A surface of acidic and polar side chains, with only a few hydrophobic ones among them, poses a chemical problem: a binder must make up for the water it strips from each polar group it covers. The site studied here, on a DUF1801 domain-containing protein from Flavobacterium, was such a surface, formed mainly by a loop and a neighbouring helix. The binder was a nanobody. All structures and binding effects were computed, and none was measured.

Target sequence: MDTETASFFEKLSHPLQAGILHLRDGIKNSFPSLRENIKWNAPNYQYKDIDFLTFNLAKPKEIRLVLHRGAKVKEALTDNLIDDQSGLLQWAAKDRAILTFSSMDEITAQEQNLKAIIQKWMDRL

Starting nanobody: QVQLQESGGGLVEAGGSLRLSCLGSGLITSFAQVGWFRQAPGKEREFVASIRVYSGRTNYADSVKGRFTISRDNAKNTVYLQMSSLKPEDTAVYYCAGGSIERPSVWGQGTQVTVSS

Backbone model:
Amino acid sequence: MDTETASFFEKLSHPLQAGILHLRDGIKNSFPSLRENIKWNAPNYQYKDIDFLTFNLAKPKEIRLVLHRGAKVKEALTDNLIDDQSGLLQWAAKDRAILTFSSMDEITAQEQNLKAIIQKWMDRL
Amino acid sequence: QVQLQESGGGLVEAGGSLRLSCLGSGLITSFAQVGWFRQAPGKEREFVASIRVYSGRTNYADSVKGRFTISRDNAKNTVYLQMSSLKPEDTAVYYCAGGSIERPSVWGQGTQVTVSS
Repeated sequence: MDTETASFFEKLSHPLQAGILHLRDGIKNSFPSLRENIKWNAPNYQYKDIDFLTFNLAKPKEIRLVLHRGAKVKEALTDNLIDDQSGLLQWAAKDRAILTFSSMDEITAQEQNLKAIIQKWMDRL
Repeated sequence: QVQLQESGGGLVEAGGSLRLSCLGSGLITSFAQVGWFRQAPGKEREFVASIRVYSGRTNYADSVKGRFTISRDNAKNTVYLQMSSLKPEDTAVYYCAGGSIERPSVWGQGTQVTVSS
């Protein structure tokens, strides 16, 4: 873990910080191959040097995770990048989706869905 | 997998009201969203309304906005569709569904709503 990432979490001050830390631990434990750094003033995760999963912590009443494919898009997509029947994703583009959590109860209830979604997304990178 | 059961359909005069219920056999909180869809004779099934189970955030089709209200009661494991100012064109089989709006993972059996003029 680099110094910038350690400093970010040490200084973290968010009304839902217990939920943020829970999500972080779940991501790191389930996907140990991911590289964690700070981008866009938030935790960011890379697979095969592609930024694809990024926190957005700007709003105090919610935690957002953004799934994306970084800057390189080689071919147009005809459908959303993955099939998500849980309803957890809010699609902004065919290769960009947002997950929003507002409580620890929601995080706990949806964590298996989240892990499945992250794995499916990684498989498409 | 959670099963969904609709109830509350029936015959009602134009301008009238009905409340549909969608009861889960297991916790509806296992879905991120629950929605209502409808299918009129000879038409494709269309989206009516959805609710994000934890936040309560709602979304409505333009054709029902202002007339229908989706809500949930987690203690009763139930999602409701309150329908008001009903029109003959609201006549359809109404389905409850769990999961994504685009590809729901679970569908109920449907309940008939008939609005007479």

Residues were numbered sequentially along each chain, not by an antibody scheme, and all edits were to the binder. Initially, binder residues A32, Q33, R52 and S100 hydrogen-bonded to the target loop at Q85 to G87. Binder S105 lay against target Q85, and binder R103 formed a salt bridge with target D83. On the target helix, D105, E106 and A109 were covered by binder Y54, and Q110 bonded to the backbone of binder T29. Each step edited the best design so far, the incumbent, and was compared with it.

## Step 1: I28S

With I28S in CDR1, the design was predicted to bind better and became the incumbent. Isoleucine had made no lasting contact, whereas serine grazed target A109 and Q110. The backbone hydrogen bond of binder T29 moved from target Q110 to N113, binder R103 gained a salt bridge with target D79, and binder A32 and R52 lost interactions with target G87. A small polar residue may have let CDR1 settle differently against the helix.

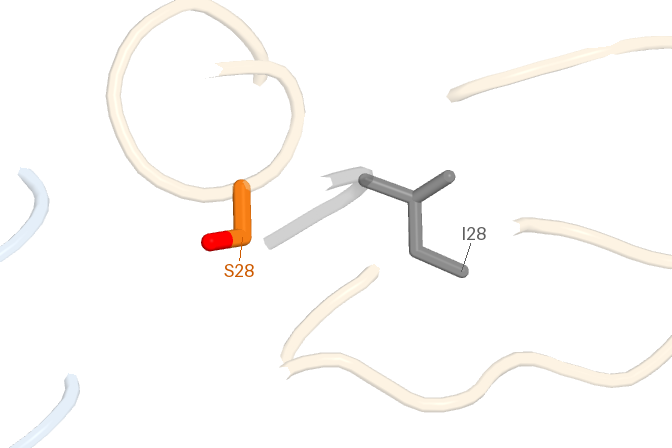
I28S, with the old side chain gray and the new one orange; target residues, blue in close-ups, were too distant to be drawn. Only one of the repeated predictions is pictured each time, with dashes for its possible hydrogen bonds; a bond that most other predictions lack is treated as absent in the text.

## Step 2: G99S and S105Q

The CDR3 edits G99S and S105Q made the design far less likely to bind, by the model. Binder G99 had skirted target Q85, S86 and G87, while S105 had rested on Q85 and hydrogen-bonded to its backbone. The variant could not be placed reliably. Both edits added bulk beside the target loop, so crowding was plausible.

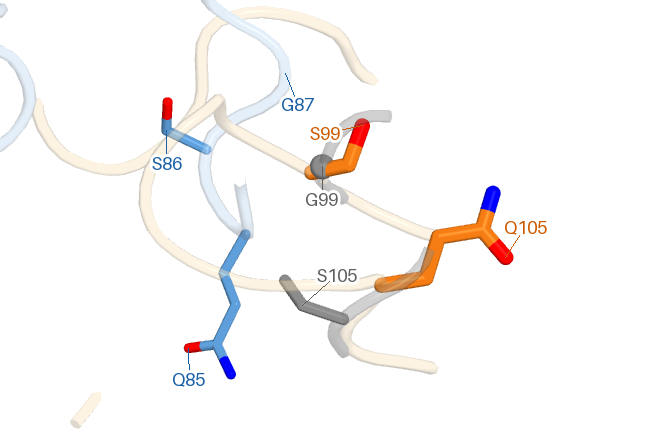
G99S and S105Q, laid onto the earlier pose, with target Q85, S86 and G87.

## Step 3: R103Y and S105H

Combining R103Y and S105H in CDR3 gave a design that was inferior by the score. Tyrosine lost the salt bridge to target D79 and found no stable partner. Histidine still lay against target Q85 but lacked serine's hydrogen bond to its backbone. This step could not separate the two effects.

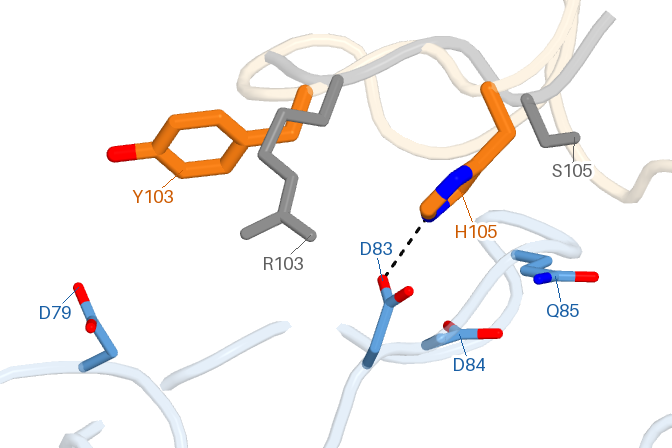
R103Y and S105H with target D79, D83, D84 and Q85.

## Step 4: S105Q

With S105Q alone, computed binding went down sharply. Glutamine only brushed target Q85, losing serine's close fit and hydrogen bond, perhaps because its polar group reached too far. Binder R52 and S100 gained hydrogen bonds to the target loop, but binder T29 and R103 lost their links to target N113 and D79.

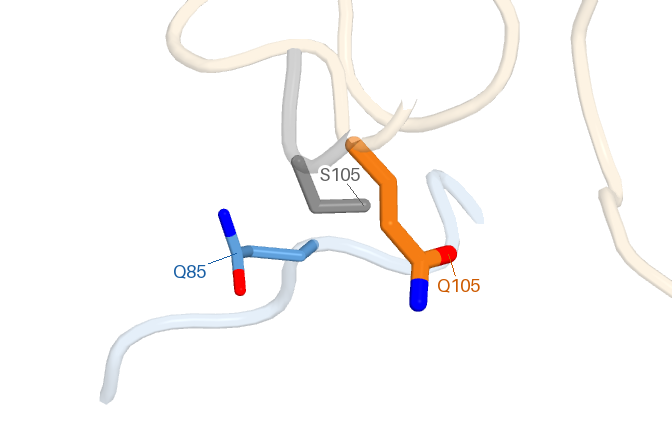
S105Q with target Q85.

## Step 5: S30T and G99R

S30T in CDR1 together with G99R in CDR3 was predicted to bind far worse. The backbone of binder S30 had bonded to target N113, and G99 had lain lightly along the target loop. No dependable complex emerged. Arginine may not have fitted in glycine's place, although the threonine could also have contributed.

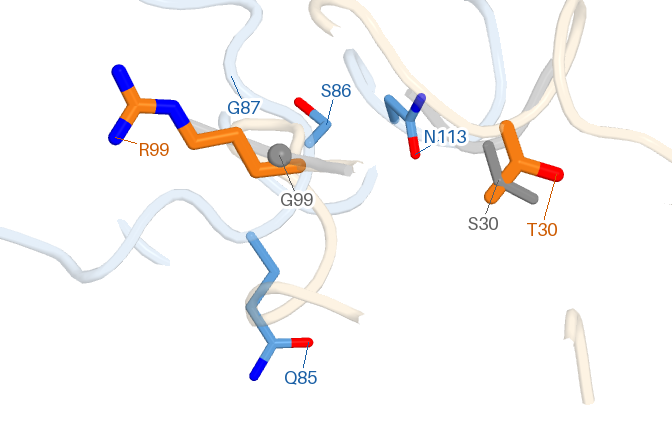
S30T and G99R, laid onto the earlier pose, with target Q85, S86, G87 and N113.

## Step 6: R103Y

R103Y on its own was far inferior by the score. The salt bridge to target D79 disappeared, and a flexible cation near several target aspartates gave way to a neutral ring with no persistent contact. The decline exceeded that of step 3, suggesting that S105H had partly offset it there.

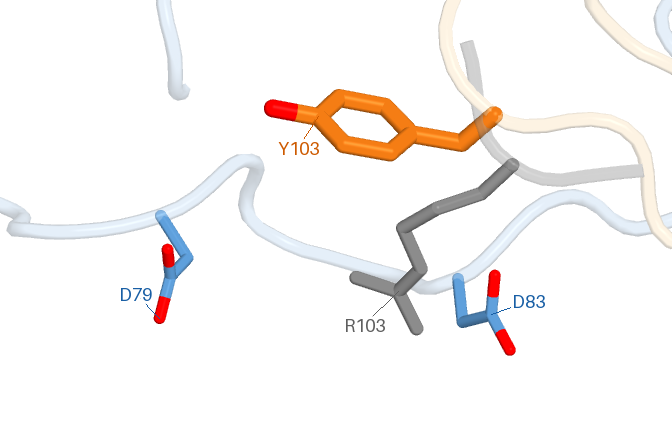
R103Y with target D79 and D83.

## Step 7: Y54N and G98K

After Y54N in CDR2 and G98K in CDR3, computed binding fell steeply. Binder Y54 had leaned on target E106 and A109, whereas G98 had no regular partner. The variant's position was uncertain. Asparagine offered less surface to the helix and lysine could have distorted CDR3, but neither was tried alone.

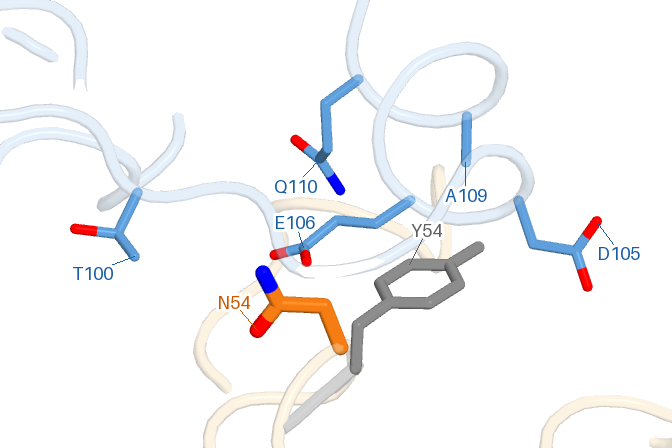
Y54N, laid onto the earlier pose, with target T100, D105, E106, A109 and Q110.

## Step 8: A32M and S105R

A32M in CDR1 and S105R in CDR3 left the design much less likely to bind, by the model. Binder A32 had shared a backbone hydrogen bond with target S86 and nestled against L88, while binder S105 had held target Q85. No trustworthy arrangement was found, possibly because the long side chains prevented so close an approach.

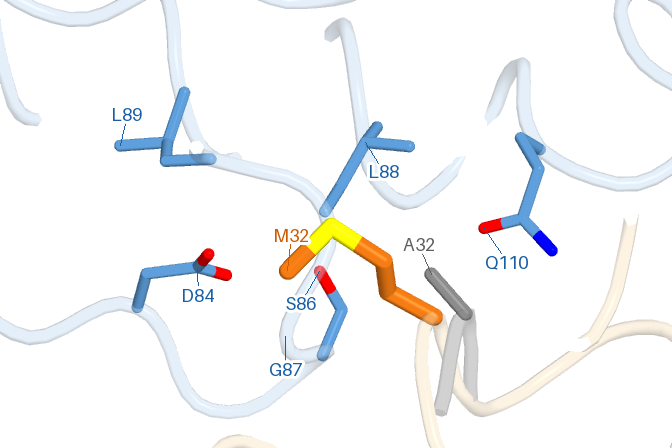
A32M, laid onto the earlier pose, with target D84, S86 to L89 and Q110.

## Step 9: S28I and V53T

The reversion S28I, paired with V53T in CDR2, was predicted to bind much worse. Isoleucine gave up serine's light contact with target A109 and Q110, and position 53 remained unengaged. Binder A32 and S100 gained loop contacts, but binder T29, R103 and S105 lost their bonds to target N113, D79 and Q85, respectively. This resembled a reversal of step 1, although V53T may have added to the decline.

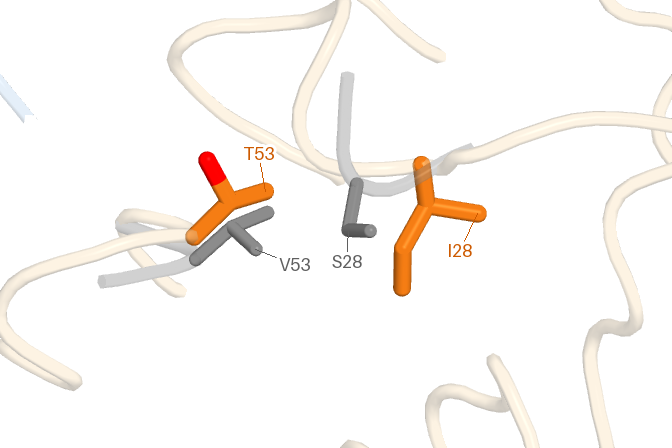
S28I and V53T, with the old binder laid onto the new pose and no target residue near enough to draw.

## Step 10: R103K

R103K left computed binding about the same, and the incumbent was retained. Lysine did not keep the salt bridge to target D79 or form another lasting contact, so that bridge appeared dispensable. The contrast with tyrosine suggested that positive charge or flexibility near the acidic loop mattered more than a particular pairing.

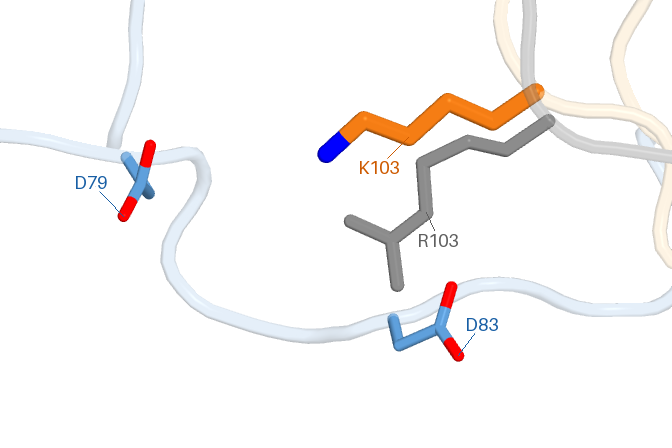
R103K with target D79 and D83.

## Step 11: S28L and A32G

The CDR1 pair S28L and A32G was far inferior by the score. Binder S28 had grazed the target helix and A32 had met target S86 and L88, but the variant had no reliable placement. Glycine removed the methyl group beside L88 and may have loosened the backbone, while leucine restored hydrophobic bulk at position 28. Either could have been responsible.

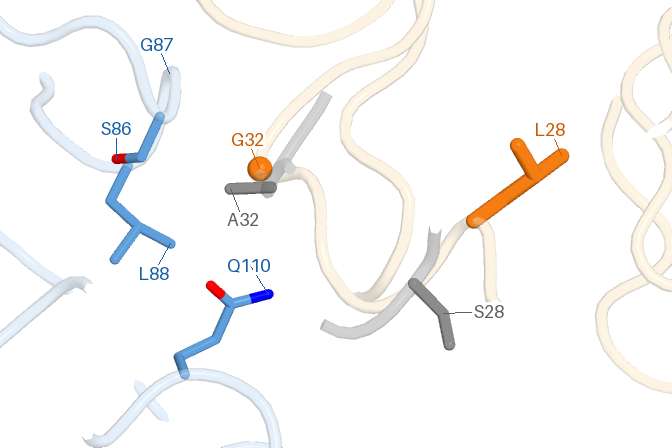
S28L and A32G with target S86, G87, L88 and Q110.

## Step 12: G99T and S100M

G99T and S100M in CDR3 sent computed binding far down. Both original residues had only skimmed the target loop, and the new complex was too uncertain to interpret. Every replacement of G99 had now accompanied a large decline, consistent with a need for glycine's size or backbone freedom, though always alongside a second edit.

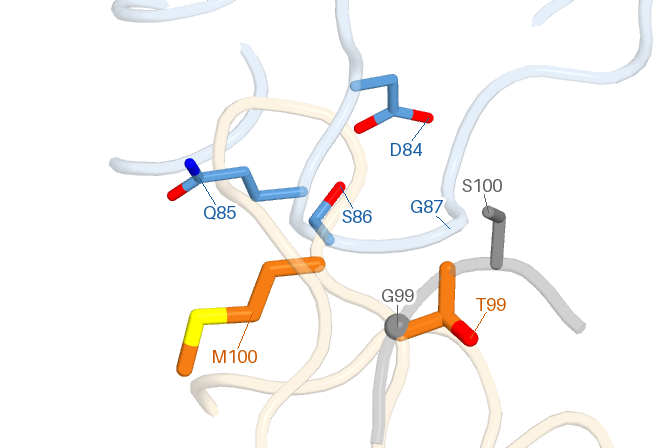
G99T and S100M, laid onto the earlier pose, with target D84 to G87.

## Step 13: S28I and F31L

With S28I and F31L in CDR1, the design was far less likely to bind, by the model. Position 28 again lost touch with the helix, and the backbone bond from binder position 31 to target Q110 faded to a glancing contact. Binder T29 switched from target N113 back to Q110, and binder R103 released target D79. Binder A32 and S100 regained loop contacts. The similarity to step 9 implicated S28I without clearing F31L.

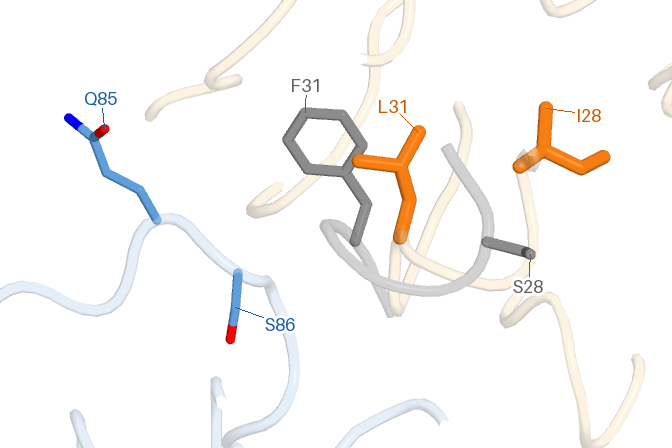
S28I and F31L with target Q85 and S86.

## Step 14: V34A and Y54W

V34A in CDR1 with Y54W in CDR2 was superior by the score, and both edits entered the incumbent. Tryptophan kept tyrosine's contacts with target E106 and A109 and extended to D105. Its larger ring plausibly covered more of the alanine methyl and the nonpolar stems of the acidic side chains. Position 34 made no sustained contact in either form, but an indirect contribution could not be excluded.

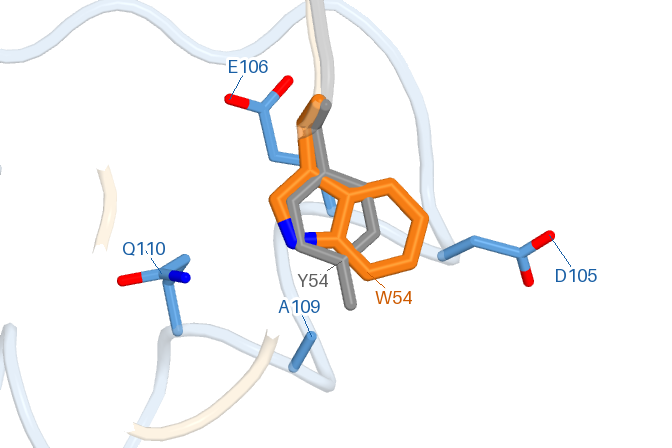
Y54W with target D105, E106, A109 and Q110.

## Step 15: V53L and R103K

Computed binding went up with V53L in CDR2 and R103K in CDR3, and both were carried forward. Neither residue at position 53 engaged the target consistently. In the incumbent, R103 no longer held a stable contact, whereas lysine brushed target D83. Binder F31 also came to rest against target S86. Since R103K had been neutral earlier, leucine may have helped indirectly, but the changed background left this unresolved.

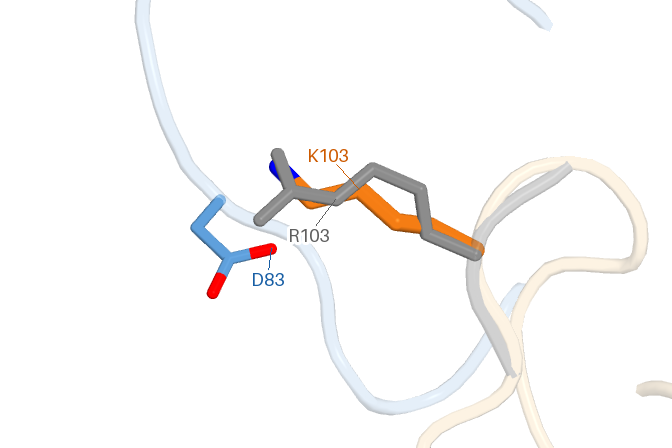
R103K with target D83.

## Step 16: F31Y and R52Y

The variant carrying F31Y in CDR1 and R52Y in CDR2 was predicted to bind far worse, and the incumbent stayed. Binder Y31 preserved the contacts with target S86 and Q110, and Y52, like arginine, only skimmed target G87 to Q90. Binder T29 lost its backbone bond to target N113, but the contacts otherwise did little to explain so large a decline.

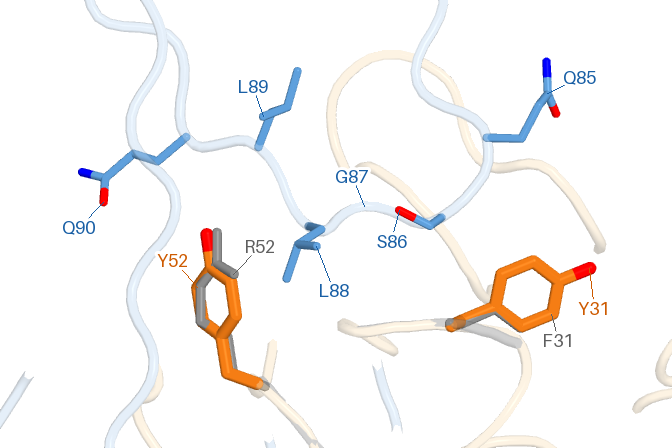
F31Y and R52Y with target Q85 to Q90.

## The final design

The best design overall came from step 15: QVQLQESGGGLVEAGGSLRLSCLGSGLSTSFAQAGWFRQAPGKEREFVASIRLWSGRTNYADSVKGRFTISRDNAKNTVYLQMSSLKPEDTAVYYCAGGSIEKPSVWGQGTQVTVSS

It carried I28S, V34A, V53L, Y54W and R103K and was predicted to bind far better than the starting nanobody. Its interface was modelled with moderate confidence.

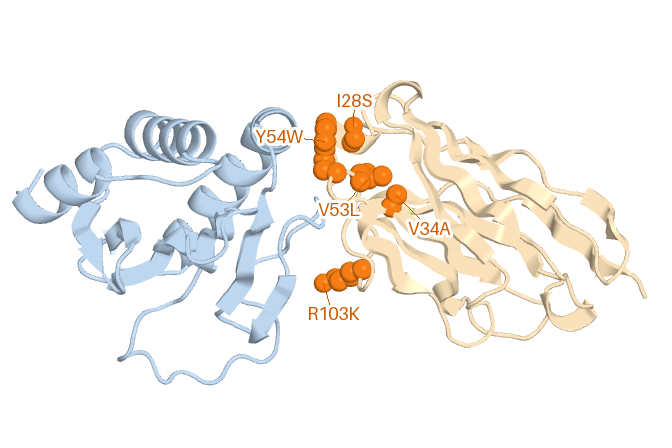
The final complex, with the target pale blue, the binder pale orange and side chains that differ from the start as orange spheres.

The predictions favored a binder that met this polar site largely through backbone hydrogen bonds. The CDR1 backbone at S28 to F31 bonded to target Q110 and N113, while binder A32, Q33 and S105 bonded to the target backbone at S86, G87 and Q85, respectively. Nonpolar contact came from binder F31 against target S86, A32 against L88, and W54 across target D105, E106 and A109.

The favored side chains were a small polar serine at binder position 28, serine over glutamine at 105, and a flexible cation at 103, where a fixed salt bridge seemed unnecessary. Paired edits gave weaker support for a large aromatic at 54, phenylalanine at 31, alanine at 32 and glycine at 99. The predictions argued against hydrophobic bulk at 28, tyrosine at 103 and, more tentatively, larger side chains at 32 and 99, where the binder ran beside the target loop.